# Side-chain changes in a minibinder against a DOMON-like protein

A tryptophan on a β-strand marks the binding site of the target, a DOMON-like domain-containing protein from Alphaproteobacteria. A 93-residue minibinder meets it with a strand and a helix. All structures and outcomes described here are computational predictions, and none has been tested experimentally.

Target sequence: MEARILSMTDSWMRVRWRIDGVERLVVPPFAGRGRADELWQTTCFELFMMPKDGTPSYSEFNLSPSERWAAYDFSDYRSGQSERVFRREPDCSMRVGQAIAIFDASLPRIQMPEAPCAIGLSAVIEEEGGVKSYWALSHHKEEPDFHDPRSFTGCIARTRAA

Starting binder sequence: RRRRSYRPVEAVEVRLKPSGTALITLRSASGEVLAQVRLRAPRYTPELLVRQAAALARSVEARLGDPLTPEEKADIARRVVRNVTEAVARAAR

This is the structural model for those sequences.
Amino acid sequence: MEARILSMTDSWMRVRWRIDGVERLVVPPFAGRGRADELWQTTCFELFMMPKDGTPSYSEFNLSPSERWAAYDFSDYRSGQSERVFRREPDCSMRVGQAIAIFDASLPRIQMPEAPCAIGLSAVIEEEGGVKSYWALSHHKEEPDFHDPRSFTGCIARTRAA
Amino acid sequence: RRRRSYRPVEAVEVRLKPSGTALITLRSASGEVLAQVRLRAPRYTPELLVRQAAALARSVEARLGDPLTPEEKADIARRVVRNVTEAVARAAR
Repeated sequence: MEARILSMTDSWMRVRWRIDGVERLVVPPFAGRGRADELWQTTCFELFMMPKDGTPSYSEFNLSPSERWAAYDFSDYRSGQSERVFRREPDCSMRVGQAIAIFDASLPRIQMPEAPCAIGLSAVIEEEGGVKSYWALSHHKEEPDFHDPRSFTGCIARTRAA
Repeated sequence: RRRRSYRPVEAVEVRLKPSGTALITLRSASGEVLAQVRLRAPRYTPELLVRQAAALARSVEARLGDPLTPEEKADIARRVVRNVTEAVARAAR
């Protein structure tokens, strides 16, 4: 499992997740672009952004292979949740190869938290047979000069009791 | 003269929660976390654990910026399977 920021422009942030071992991967079917809640109940890719403004506030973005998405703001750790307004929708695509899957997301910059931000990358992976795994994939980004991100290391994983 | 670890992954730690969730942590010789996953499954079969070990090894490669050898990947897989299987066996008594 790997995730990284591919690029950052004035308009778009592009992020890629790589899944190794696709034989049993559950891929949510296409459902049309749109907001939906509870995407994390199956295979779902997550981005966390914490502005470096001295507050504990952060944003969570859930991105589905179905092309459904969600965006939330939190005022503190797992509290004060509200929907983040997006006028321009994220673009998501999933490609499943013989051994790996690639999930790409392009997120509109204007509706994201302002830099500098700490960034967390994670994934929920569902496999056939009632298997779920939760991956913290935060990783030093390739181009730190647009952001001052610190790896959102460890577990801002959404812990869900099955 | 730099010393190179013979094993990039020094430790494979497993914590099994009462819920049945297995926390698997791979550490370097310096104690740095190289990869970690929370895994929930009805059963922890060797086949499942080998797949998860391969995904963990990929996360280690991304963290280090270098590929792991086939021997290093096989060593990680053996240790993940063994340590999770032992943790499950202890919890079952």

The binder's third strand pairs with the target through backbone hydrogen bonds, from Arg38 to target Tyr134 and from Arg40 to target Lys132. Binder Val37, Ala55 and Leu56 gather around the tryptophan, Trp135, while the first helix also faces the target's N-terminus and several charged side chains. Each round changes the binder and is compared with the parent sequence, the best design up to that point.

## Round 1: Arg51 to Lys

Changing Arg51 to Lys in the first helix is predicted to strongly destabilize the complex. The arginine forms a salt bridge with target Glu127 and lies against target Arg24 despite their like charges. Lysine holds no lasting contact, and the binder shifts on the target. Positive charge alone therefore seems insufficient, and the reach or shape of the guanidinium group may matter. Arg51 stays.

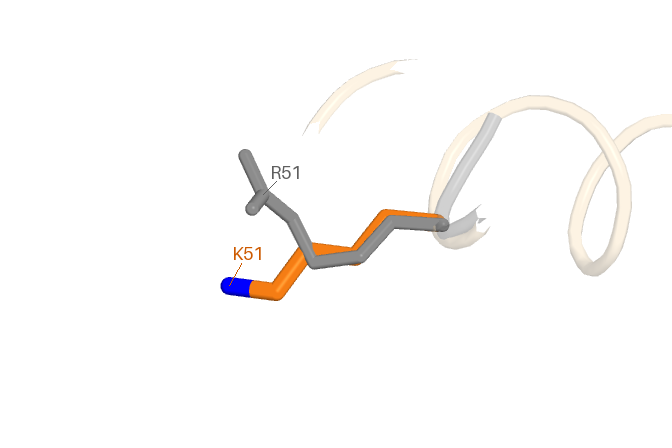
Arg51 to Lys, with the old binder laid onto the new pose, the old side chain gray and the new one orange; target residues, blue in the close-ups, are too distant to appear here. Here and below, any dashes link polar atoms that lie close in one sampled model; the text follows the consensus of the predictions, so the two can differ.

## Round 2: Arg58 to Glu

Further along the helix, Arg58 to Glu brings a large predicted destabilization and is discarded. Arginine bridges to target Glu2 and rests against target Arg18 and Asp20. Glutamate loses the bridge and puts a negative charge beside Asp20, which probably repels it. The backbone hydrogen bond from binder Ala55 to target Met1 also disappears.

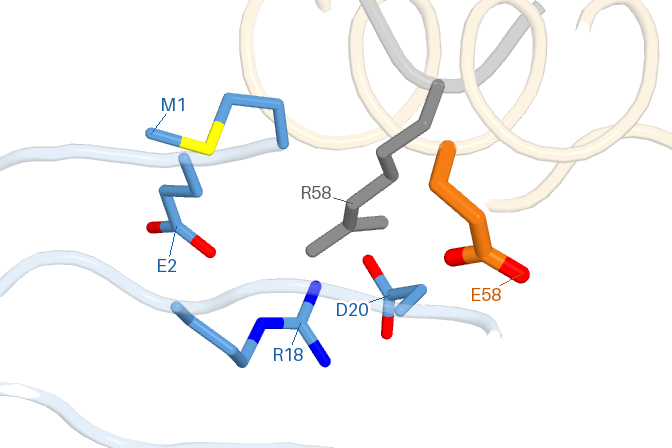
Arg58 to Glu beside target Met1, Glu2, Arg18 and Asp20.

## Round 3: Arg51 to Asp and Ala62 to Gly

Together, the helix changes Arg51 to Asp and Ala62 to Gly are predicted to destabilize the complex severely. Aspartate loses the contacts with target Arg24 and Glu127, glycine only grazes target Glu2 where alanine packed, and binder Ala55 again loses its bond to target Met1. A short acid cannot replace the salt bridge, and glycine tends to loosen helices, so either could contribute. Neither is kept.

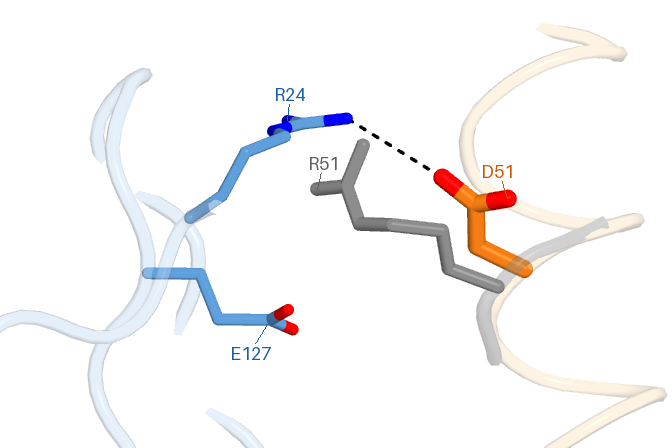
Arg51 to Asp with target Arg24 and Glu127.

## Round 4: Gln36 to Arg and Val37 to Leu

In the third strand, Gln36 to Arg with Val37 to Leu is predicted to greatly destabilize the complex, and both are dropped. In the parent sequence, the glutamine brushes target Trp135 and Ala136, and the valine sits against target Ser133 and Trp135. The variant cannot be placed reliably on the target. Leucine may suit the strand less well than β-branched valine, but the effects cannot be separated.

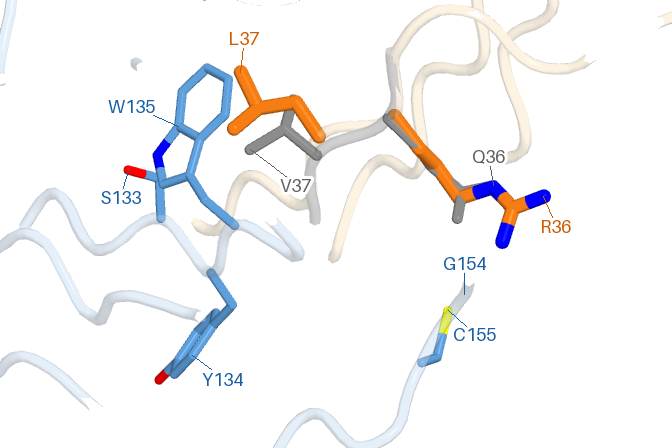
Gln36 to Arg and Val37 to Leu, laid onto the earlier pose, near target Ser133, Tyr134 and Trp135.

## Round 5: Arg63 to Glu

Strong destabilization is predicted for Arg63 to Glu in the first helix, so the arginine remains. It has no persistent contact with the target, yet its replacement leaves the binder's position uncertain. The contacts do not explain this result.

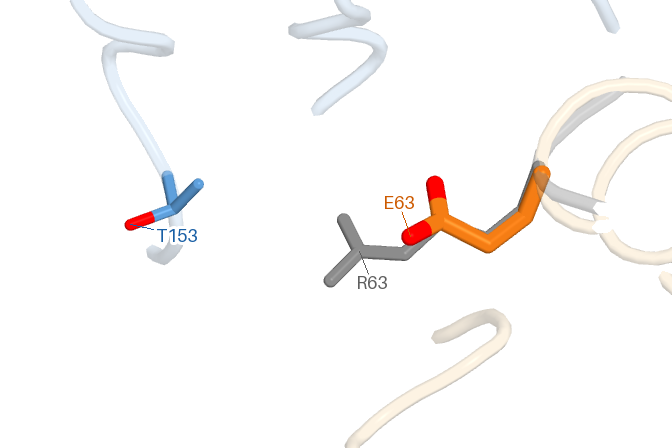
Arg63 to Glu, laid onto the earlier pose, with target Thr153.

## Round 6: Arg51 to His and Ala62 to Val

Combining Arg51 to His with Ala62 to Val is predicted to destabilize the complex sharply. The original helix residues touch target Arg24, Glu127 and Glu2, whereas the variant finds no dependable binding arrangement. Histidine, shorter and mostly neutral, is probably a poor partner for Glu127, although the bulkier valine may share responsibility. The parent sequence stands.

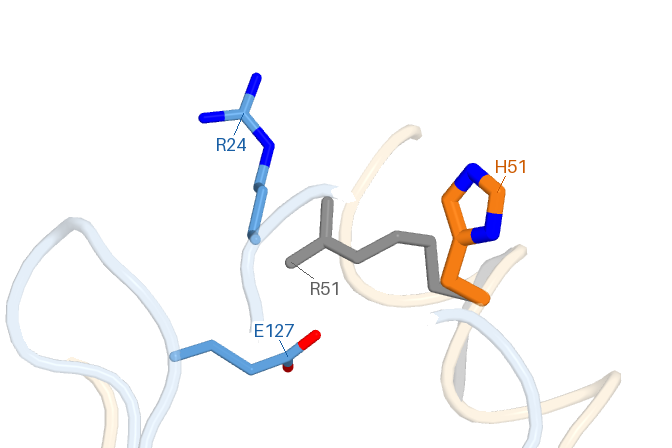
Arg51 to His, laid onto the earlier pose, with target Arg24 and Glu127.

## Round 7: Arg40 to Val

Arg40 to Val, in the third strand, is predicted to stabilize the complex and enters the parent sequence. Both residues make the same backbone hydrogen bond with target Lys132, so no new contact accounts for the gain. Valine's preference for strands may help, as may the removal of a positive charge near that lysine.

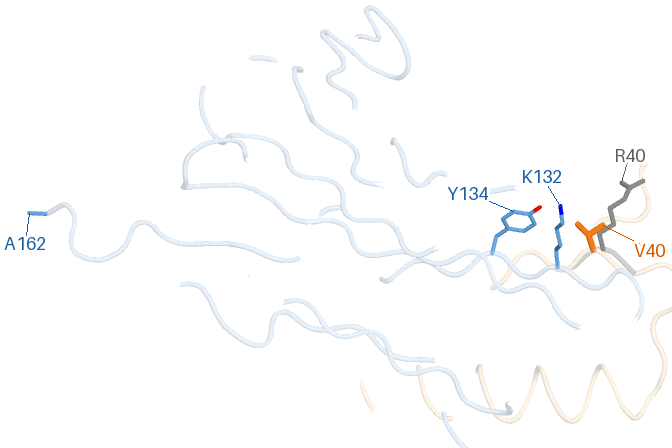
Arg40 to Val with target Lys132, Tyr134 and Ala162.

## Round 8: Leu23 to Trp and Ala55 to Arg

Leu23 to Trp in the second strand and Ala55 to Arg in the first helix are jointly predicted to stabilize the complex, and both are carried forward. Tryptophan lies against target Glu143 and Pro144, as leucine did.

Arg55 keeps alanine's backbone bond to target Met1 and its contact with Trp135. It adds a salt bridge to target Glu127, hydrogen bonds to the backbone of target Asp20 and Gly21, and packing against Met1 and Asp20. Binder Ala41 now meets target Val131, and binder Arg51 settles against target Gly21 and Glu127. A long, positive hydrogen-bond donor appears well matched to this acidic patch, though this round does not isolate either change.

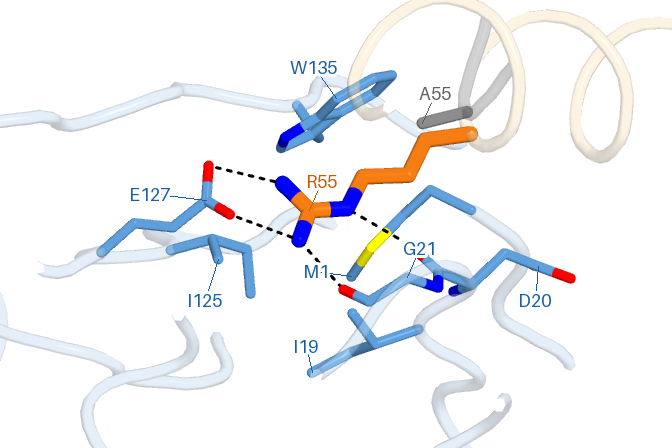
Ala55 to Arg among target Met1, Asp20, Gly21, Glu127 and Trp135.

## Round 9: Leu48 to Ile

Predicted stability is essentially unchanged by Leu48 to Ile in the first helix. Either hydrophobic isomer covers target Val131. Binder Arg51 loses its packing against target Gly21 and Glu127, apparently at little cost. The parent sequence retains leucine.

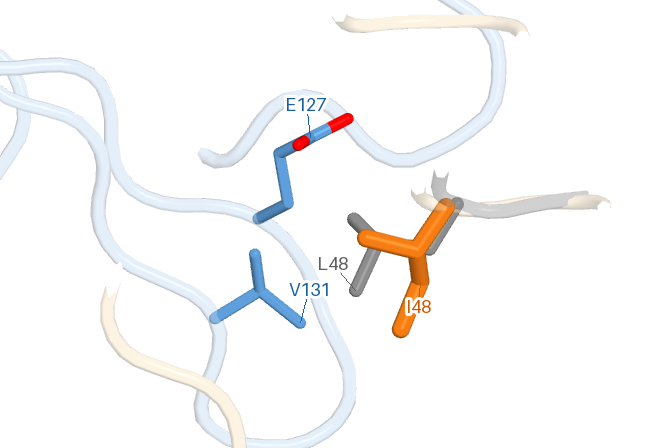
Leu48 to Ile beside target Glu127 and Val131.

## Round 10: Arg38 to Met and Leu39 to Ala

The third-strand pair Arg38 to Met and Leu39 to Ala is predicted to strongly destabilize the complex and is set aside. Methionine preserves the backbone bond and packing with target Tyr134 and also reaches target Pro144, but alanine scarcely meets target Ser133, where leucine rested.

Although binder Trp23 gains contact with target Glu142, the links from binder Arg15, Val33 and Gln36 to target Glu143, His139 and the Glu142 backbone, respectively, are lost. The pair may disturb how the binder's sheet sits against this target loop.

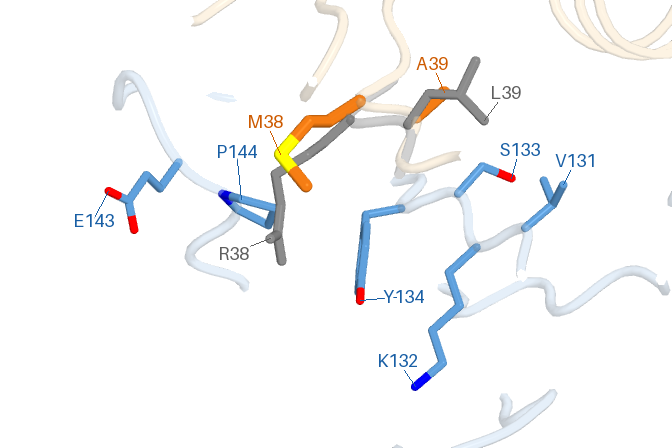
Arg38 to Met and Leu39 to Ala with target Lys132, Ser133, Tyr134 and Pro144.

## Round 11: Leu39 to Tyr and Arg58 to Thr

With Leu39 to Tyr in the strand and Arg58 to Thr in the helix, the complex is predicted to be greatly destabilized. Tyrosine still touches target Ser133, but binder Val37 no longer does. Threonine hydrogen-bonds to target Asp20 while giving up the contact with target Met1 and the bridge to Glu2. Strand crowding or the missing bridge could be responsible, and neither change is retained.

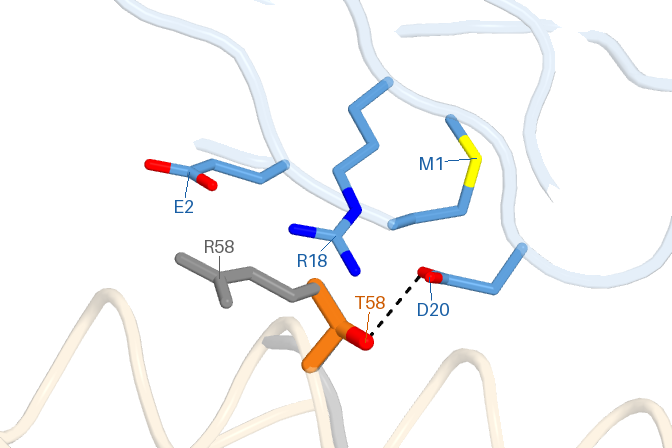
Arg58 to Thr near target Met1, Glu2, Arg18 and Asp20.

## Round 12: Arg15 to Tyr

Arg15 to Tyr, in the first strand, is predicted neither to stabilize nor to destabilize the complex appreciably. The salt bridge to target Glu143 goes, and tyrosine forms nothing lasting in its place. The bridge seems dispensable, perhaps because binder Lys17 also pairs with that glutamate. Arg15 stays.

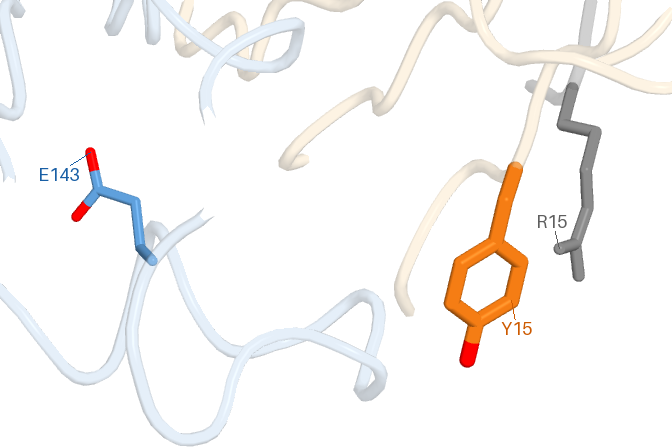
Arg15 to Tyr with target Glu143.

## Round 13: Val33 to Ile and Arg55 to Ala

Pairing Val33 to Ile in a loop with Arg55 to Ala in the helix is predicted to destabilize the complex. Isoleucine keeps contact with target His139 and adds Lys141. Alanine retains the backbone bond to target Met1 and the Trp135 contact but cannot bond to target Asp20, Gly21 or Glu127. Losing that network is the likelier cause, although isoleucine is not tested alone. Both changes are dropped.

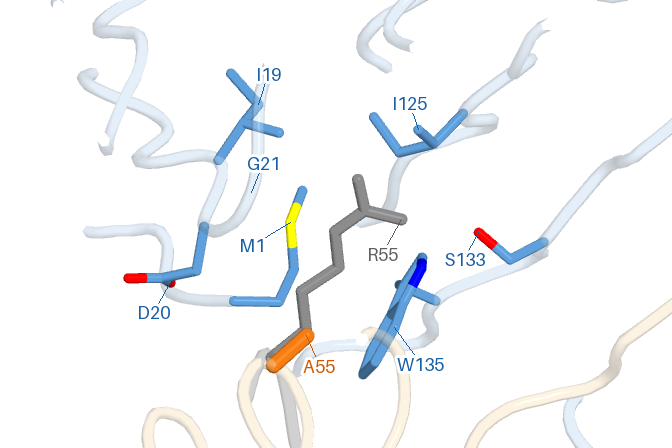
Arg55 to Ala among target Met1, Asp20, Gly21 and Trp135.

## Round 14: Lys17 to Asn and Ser59 to Phe

Destabilization is predicted when Lys17 to Asn in the first strand accompanies Ser59 to Phe in the first helix. Asparagine loses the salt bridge to target Glu143. Phenylalanine trades serine's hydrogen bond to the target Met1 backbone for packing against Met1, Trp135 and Leu137. Binder Arg58 gains a bridge to target Asp20, while binder Val33 and Arg51 lose packing. The gains apparently fail to offset the losses, and the parent sequence stands.

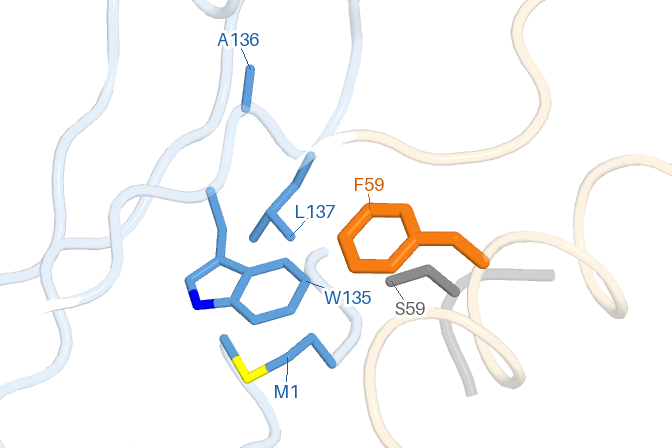
Ser59 to Phe with target Met1, Trp135, Ala136 and Leu137.

## Round 15: Leu34 to His

Leu34 to His in the third strand leaves predicted stability about level and is not adopted. Both side chains only skim target His139, which may explain the tolerance. Binder Lys17 loses its bridge to target Glu143, suggesting that this pairing is also expendable.

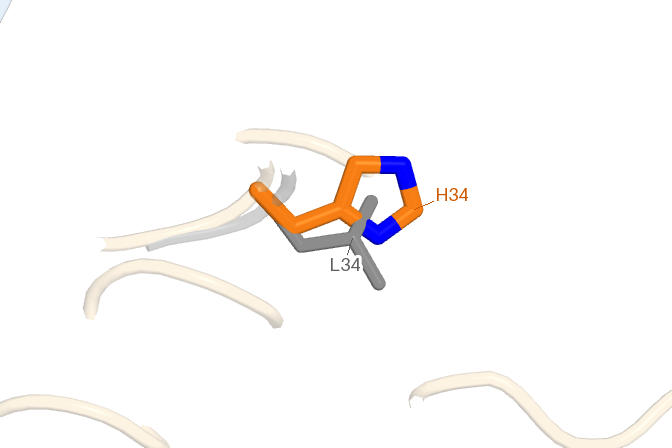
Leu34 to His, with no target residue near enough to be drawn.

## Round 16: Arg55 to Phe

On its own, the helix change Arg55 to Phe is predicted to destabilize the complex. The backbone bond to target Met1 survives, and the ring lies against target Asp20, Gly21, Glu127 and Trp135, but it cannot reproduce arginine's salt bridge or side-chain hydrogen bonds. Taken with the alanine variant, this suggests that the position needs polar bonding as well as bulk. Arg55 is retained.

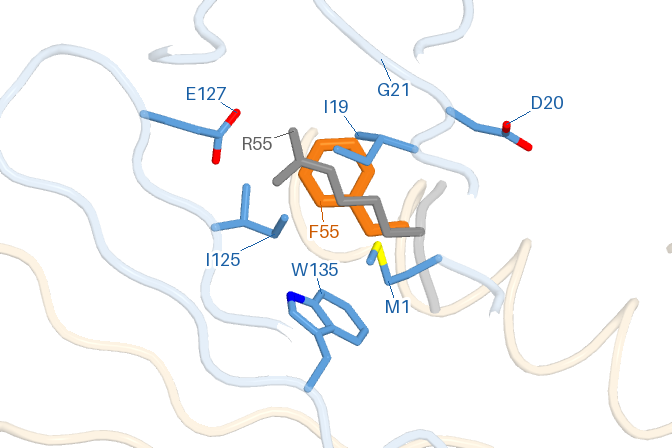
Arg55 to Phe among target Met1, Asp20, Gly21, Glu127 and Trp135.

## Round 17: Arg51 to Tyr and Arg58 to Trp

Arg51 to Tyr and Arg58 to Trp, both in the helix, are together predicted to destabilize the complex and are not kept. Tyrosine hydrogen-bonds to the backbone of target Gly21 and tryptophan leans on target Asp20, but their predecessors' bridges to target Glu127 and Glu2 are gone. Binder Arg55 also loses its backbone bond to target Met1. Aromatic rings seem a poorer match for this charged surface, though each one's share is unknown.

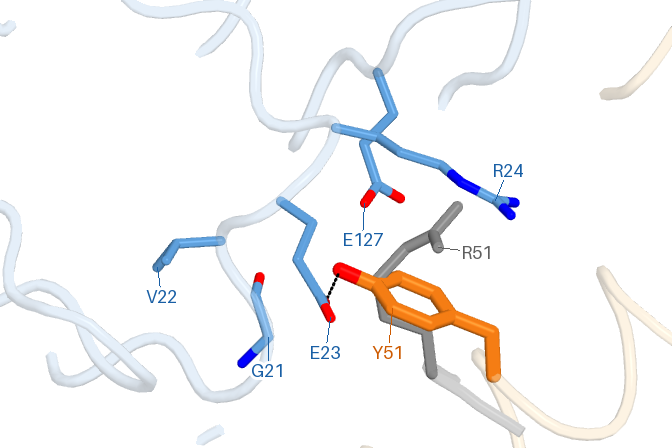
Arg51 to Tyr near target Gly21, Arg24 and Glu127.

## The final design

The best design overall is the parent sequence from round 8, which carries Leu23 to Trp, Arg40 to Val and Ala55 to Arg. Together these changes are predicted to stabilize the complex greatly relative to the start, and the interface is modelled with confidence.

Final binder sequence: RRRRSYRPVEAVEVRLKPSGTAWITLRSASGEVLAQVRLVAPRYTPELLVRQAARLARSVEARLGDPLTPEEKADIARRVVRNVTEAVARAAR

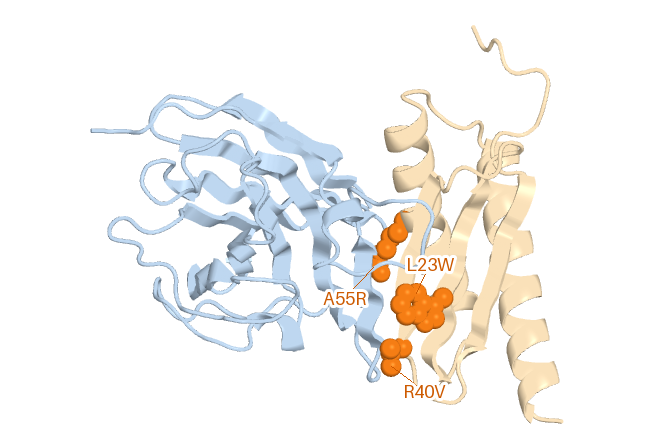
The final complex, with the target pale blue, the binder pale orange and the side chains that differ from the start as orange spheres.

## What the predictions favor

The predictions favor a binder strand that pairs with target Lys132 and Tyr134, with valine preferred to arginine at binder position 40. Aliphatic side chains at binder positions 37, 39, 48 and 56 cover target Val131, Ser133 and Trp135. The paired changes within binder positions 36 to 39 fare badly, which argues for preserving that stretch. Positions 15, 34 and 48 tolerate the substitutions tried.

On the helix, the predictions favor arginines at binder positions 51, 55 and 58. The first two engage target Glu127, Arg55 also bonds to the backbone of target Asp20 and Gly21, and Arg58 reaches target Glu2. Shorter, acidic or aromatic replacements at these positions are best avoided, including even lysine at 51, as is glutamate at binder position 63. In these models, added packing does not make up for losing the helix's salt bridges and hydrogen bonds.